Reshaping a nanobody interface against a pyridoxamine 5'-phosphate oxidase domain protein

The starting design was a 113-residue nanobody that rested its three CDR loops and a little of its framework against the target, a pyridoxamine 5'-phosphate oxidase N-terminal domain-containing protein from Actinomycetes.

Target sequence: MKTFDEGAARAFLAEPHVGVLAVAADGGPPAATPLWYVAEDDGTVWLVTSPTTRKARLLPGSGAATLVVHTVSPRTRFVSVDLELTDRSPATAQESRAIASRYLSGDALEGYLQFAQDHLGEEERFTFTPTRYRFADLTM

Starting nanobody: QVQLVESGGGLVQPGRSLRLSCAASGYGGLIALTAWYRQAPGKQRELVASILLDDAISYADSVKGRFTISRDNGKNTVYLQMNSLKPEDTAVYYCNVGFGDYWGQGTQVTVSS

Predicted complex (target, then binder):
Amino acid sequence: MKTFDEGAARAFLAEPHVGVLAVAADGGPPAATPLWYVAEDDGTVWLVTSPTTRKARLLPGSGAATLVVHTVSPRTRFVSVDLELTDRSPATAQESRAIASRYLSGDALEGYLQFAQDHLGEEERFTFTPTRYRFADLTM
Amino acid sequence: QVQLVESGGGLVQPGRSLRLSCAASGYGGLIALTAWYRQAPGKQRELVASILLDDAISYADSVKGRFTISRDNGKNTVYLQMNSLKPEDTAVYYCNVGFGDYWGQGTQVTVSS
């Protein structure tokens, strides 16, 4: 039986699964929302969101987050990665396209990009370095 | 087939509140965007509020502080709570989901004395 190692976990993150980002809150439940993310070959994780979201407001103070990604079909797998916030900058149009194109294509992609340009204001890119991976392939 | 049903419109006096609902069905997957638009007579359709998969929310300047968009637990339903209504808010309100052309038939909101 092949061990699901860190290399396999990083390959799983590179697939365009919807992840859940959890950000600790000072006293109370964390922010935990589904979202789009990018996992780069060097391990860097980044995402784009509005600065008004709860996760965006909590991240500067926390400096850390956990991203969980899982599937149940065709295989039951999950990866949980602890992340250290390393950068926060205005998102470029190229970055917005890069992340959206992982999840959308064709008219849906172009529709999203036009909507974001017209209506979402200045979005921000949050960039993280992974500090710990936890993962399993539980497929029966 | 995607189906969208708007509800909650009506005739109200200025300063009152209404709550609009957009119920979606037949959409296979997570809804990445739900938006409310409105169109007043003789005007172009304009965005009022939107909510993204990650809870990013946007409002038109004319409704900020008065309108609130939210999701319902356990349903593909998005609400628009409209407080402190003004005559200028009179319009047909439409819900739009996804980034394609999935639109409801609209619900009329009329604010007048």

However plausible, all structures and binding effects described here were computed, not measured. Numbering runs sequentially along each chain and follows no antibody scheme.

The binder's L33, L47 and S50 gathered around F115 on a target helix, with L47 also reaching target H119. In CDR2, L52 lay against target L120, L53 met target P34, and S58 hydrogen-bonded to the backbone of target H119. Binder D54 formed a hydrogen bond with target T49 and a salt bridge with target K55. L30 in CDR1 touched target V18, while F99 in CDR3 leaned on target L104, G111 and Y112. Each new design was made from, and compared with, the best so far, called the working design.

The first design replaced A with S at position 56 and was predicted to bind far worse. The alanine had only grazed target S50 and T53, and the serine variant could not be placed reliably on the target. Such light contacts did not explain so large a loss.

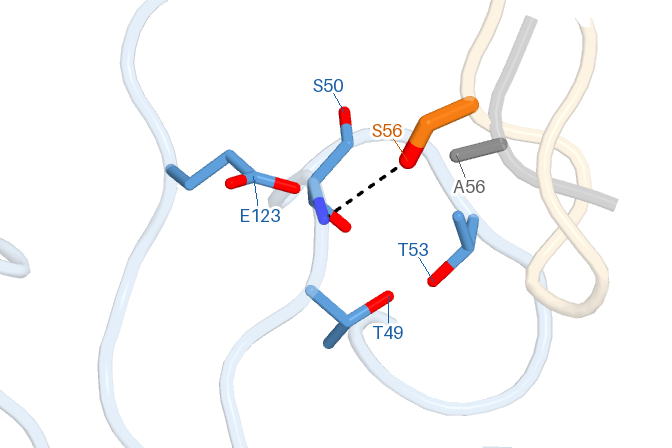
A to S at position 56 near target T49, S50, T53 and E123, with the old side chain gray, the new one orange and target residues blue. Only one of the repeated predictions is pictured each time, with dashes for its possible hydrogen bonds; the text goes by what most predictions agree on, which may be fewer bonds.

Replacing A with I at position 32 was computed to be favorable. Alanine had scarcely reached target W36, whereas isoleucine settled against it. The added hydrophobic contact probably outweighed the loss of the one between binder F99 and target L104. This became the working design.

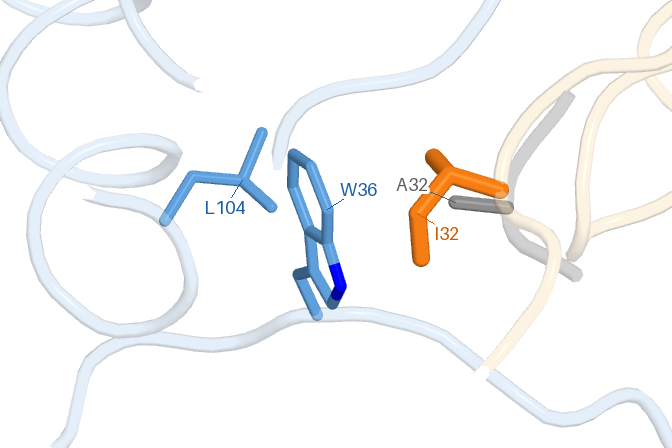
A to I at position 32, beside target W36 and L104.

With F to K at position 99, predicted binding was much weaker. The phenylalanine had covered target G111 and Y112, and no dependable binding mode emerged with lysine. A charged side chain was probably a poor match for this largely nonpolar stretch of helix.

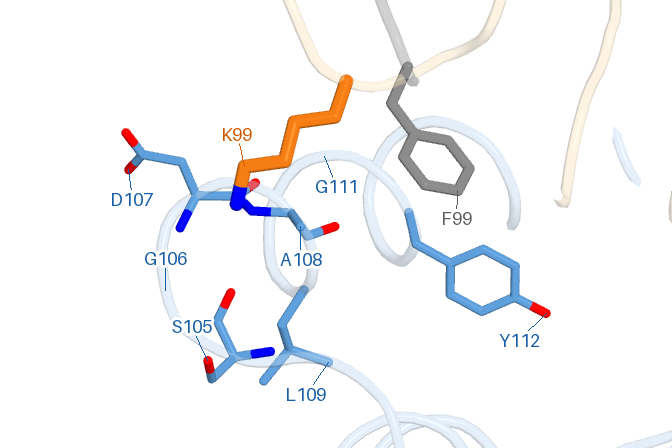
F to K at position 99, laid onto the earlier pose near target A108, G111 and Y112.

The next design combined L to N at position 30, I to Y at position 32 and L to D at position 53, and it greatly underperformed in silico. The old residues had brushed target V18 and rested on W36 and P34, respectively; the variant's placement was uncertain. Added polarity on a hydrophobic surface was a plausible cause, though no single replacement could be blamed.

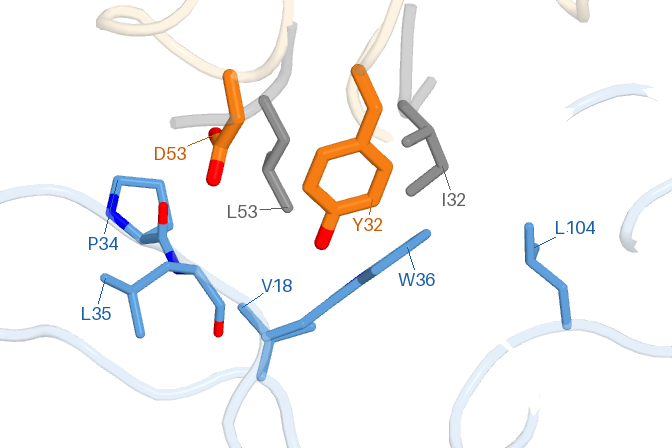
L to D at position 53 and I to Y at position 32, overlaid on the earlier pose near target V18, P34 and W36.

D to H at position 54 was computed to be highly unfavorable. The aspartate had contacted target L35 and K55, hydrogen-bonded to T49, and held K55 through both a backbone hydrogen bond and a salt bridge. Histidine gave no convincing complex, perhaps because it was bulkier and lacked the negative charge.

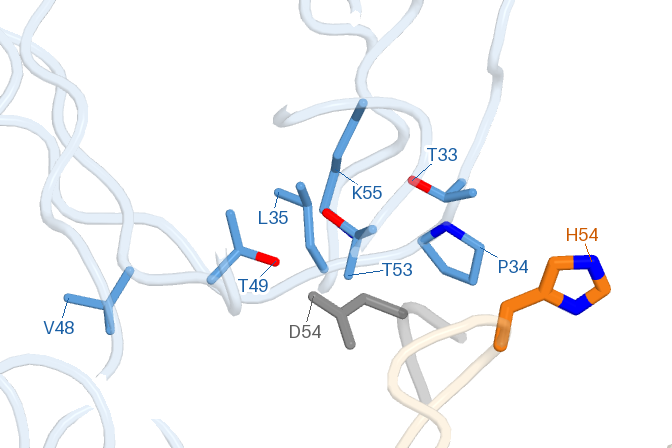
D to H at position 54, among target L35, T49 and K55.

A design with L to N at position 33, L to I at position 53 and D to Y at position 54 was predicted to bind much worse. It altered the partners of target F115, P34 and K55 at once and had no trustworthy pose. Losing the aspartate might have sufficed, but the effects were not separated.

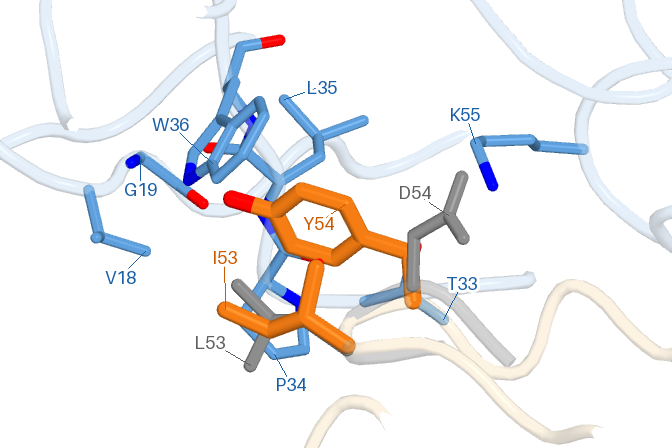
D to Y at position 54 and L to I at position 53, overlaid on the earlier pose near target P34, L35 and K55.

L to F at position 53 outperformed the working design in silico. Leucine had engaged only target P34, while phenylalanine extended across P34, L35 and W36. Binder D54 lost its close packing with target L35 and K55, but the broad aromatic face apparently more than compensated. The replacement was kept.

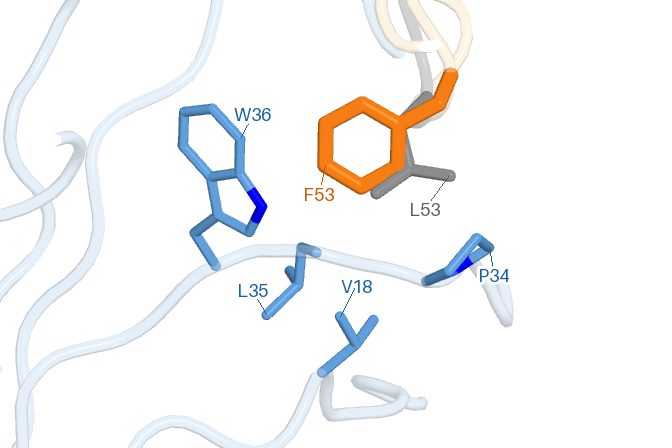
L to F at position 53, against target P34, L35 and W36.

A to S at position 56, G to N at position 98 and F to V at position 99 came together, and predicted binding was stronger. Where alanine had made glancing contact, S56 hydrogen-bonded to target T49 and the backbone of target S50. Position 98 had no persistent contact before or after. V99 retained target G111 and F115, both touched by F99 at this stage, but gave up Y112. Binder I32 picked up that tyrosine, and binder A35 met target F115.

All three replacements were carried forward, with no way to divide the credit. Since S56 alone had been very unfavorable in the starting design, its effect may have depended on the surrounding residues.

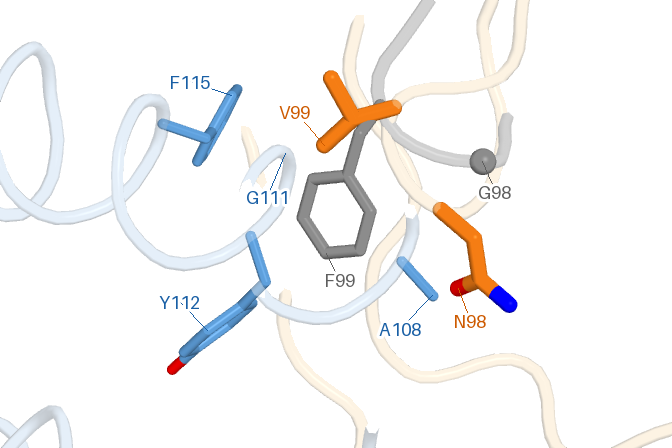
F to V at position 99 and G to N at position 98, near target G111, Y112 and F115.

S to W at position 58 underperformed in silico. Tryptophan preserved the hydrogen bond to the backbone of target H119 and also pressed against that residue, while binder S56 gained packing with target S50. These added contacts did not account for the decline.

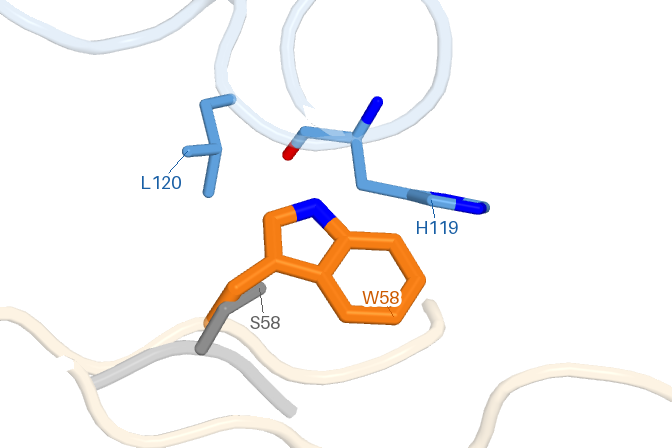
S to W at position 58, beside target H119 and L120.

Combining L to I at position 30, F to Y at position 53 and S to T at position 58 made predicted binding far weaker. I30 lost a faint contact with target V18. Y53 kept the ring's contacts and added a hydrogen bond to the backbone of target W36. T58 only skimmed target H119 and L120, without the serine's hydrogen bond, and binder S56 lost its bond to the backbone of target S50. This design alone could not show which change mattered.

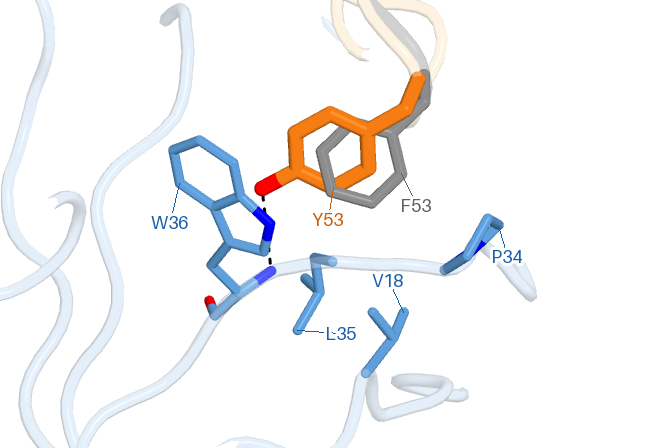
F to Y at position 53 in the combined design, near target P34, L35 and W36.

I to V at position 32 left predicted binding essentially unchanged. Valine still met target W36 and Y112 but no longer reached L104, suggesting that this last contact contributed little. The working design retained isoleucine.

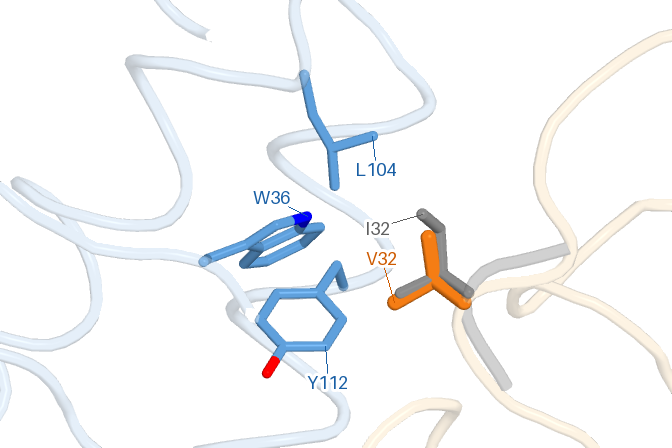
I to V at position 32, with target W36, L104 and Y112.

S to I at binder position 50 was computed to be strongly unfavorable. Serine had sat against target F115, and isoleucine reached H119 and L120 as well. However, the nanobody shifted, separating binder A35 from target F115 and binder V99 from target G111. The site seemed too tight for the larger side chain.

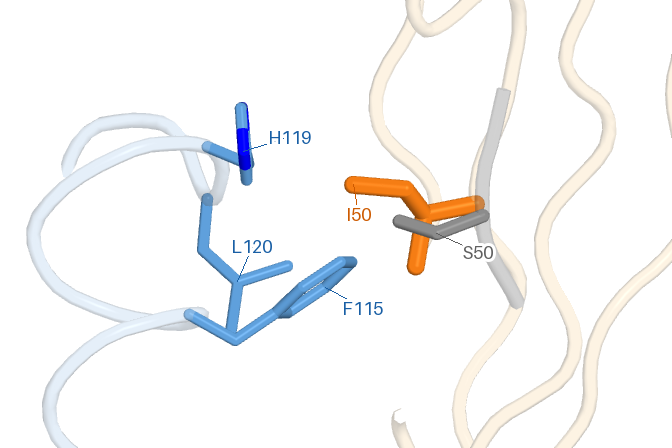
S to I at binder position 50, near target F115, H119 and L120.

Made on its own, F to Y at position 53 gave a design predicted to bind far worse. Like phenylalanine, tyrosine covered target P34, L35 and W36, and it added hydrogen bonding to W36, including its backbone. The contacts offered no clear explanation, although stripping water from the hydroxyl may have cost more than the new bonding repaid.

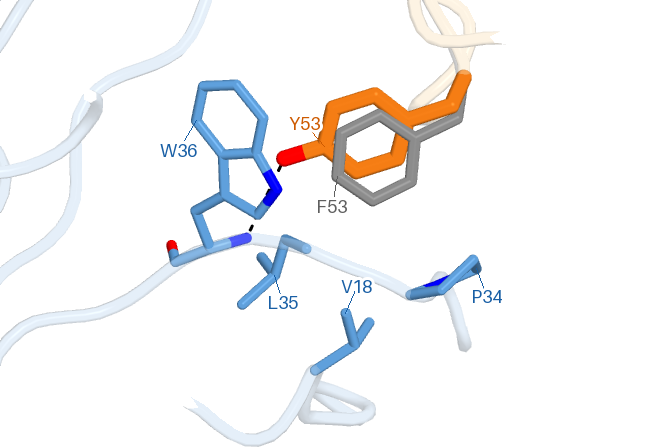
F to Y at position 53 alone, with target V18, P34, L35 and W36.

Together, I to K at position 32, F to Y at position 53 and D to V at position 55 underperformed by a wide margin in silico. Binder I32 had nestled among target W36, L104 and Y112, F53 had spanned P34 to W36, and D55 had lightly touched T33 and T53. The variant could not be positioned with confidence. The tyrosine was already suspect, and a charge at hydrophobic position 32 may have added to the penalty.

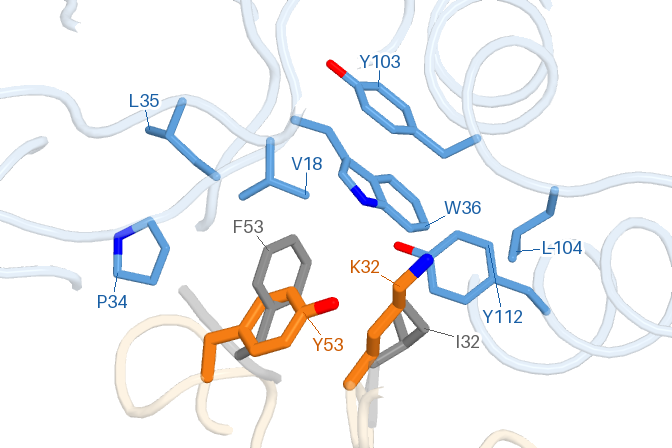
F to Y at position 53 and I to K at position 32, overlaid on the earlier pose near target P34, W36, L104 and Y112.

With S to T at position 58 alone, the nanobody was predicted to bind better, and the replacement was kept. Threonine exchanged the hydrogen bond to the backbone of target H119 for light contact with H119 and L120, which did not explain the gain. The result did suggest that the earlier combination containing T58 had suffered from its other replacements, most likely Y53.

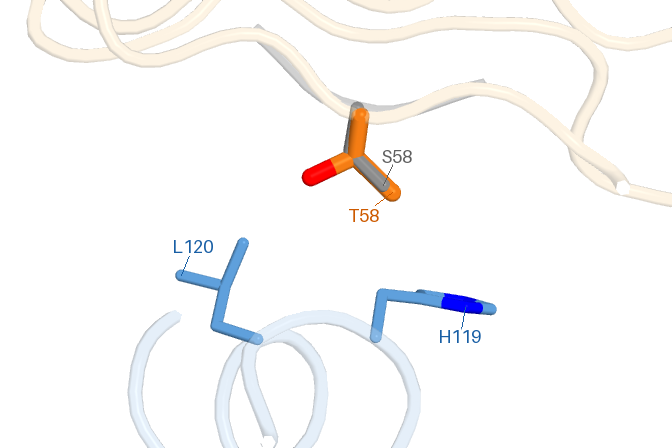
S to T at position 58, beside target H119 and L120.

This was the best design overall, with a confidently modelled interface and far stronger predicted binding than the start. It carried A to I at position 32, L to F at 53, A to S at 56, S to T at 58, G to N at 98 and F to V at 99.

Final nanobody: QVQLVESGGGLVQPGRSLRLSCAASGYGGLIILTAWYRQAPGKQRELVASILFDDSITYADSVKGRFTISRDNGKNTVYLQMNSLKPEDTAVYYCNVNVGDYWGQGTQVTVSS

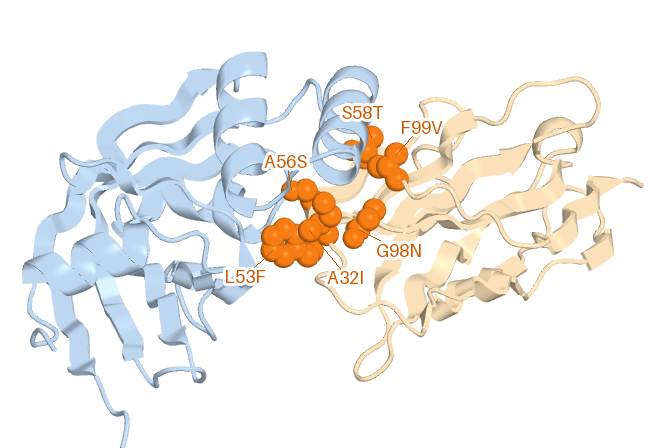
The final complex, with the target pale blue, the binder pale orange and side chains that differ from the start as orange spheres.

For this target, the predictions favored hydrophobic packing beside a polar anchor. The surface around target W36 suited phenylalanine at binder position 53 and isoleucine or valine at 32. The target helix around F115 was held by binder L33, A35, L47, a small S50 and a nonpolar V99, with L52 against target L120 nearby. The anchor was the negatively charged binder D54, paired with target K55 and joined by binder S56 in hydrogen bonding to target T49. At binder position 58, threonine was preferred.

The predictions argued against replacing binder D54, putting lysine at 99 or tyrosine at 53, and adding the bulk of isoleucine at 50 or tryptophan at 58. Those last three replacements all made new contacts yet weakened predicted binding, so a side chain's fit in size and polarity appeared to matter more than how much of the target it touched.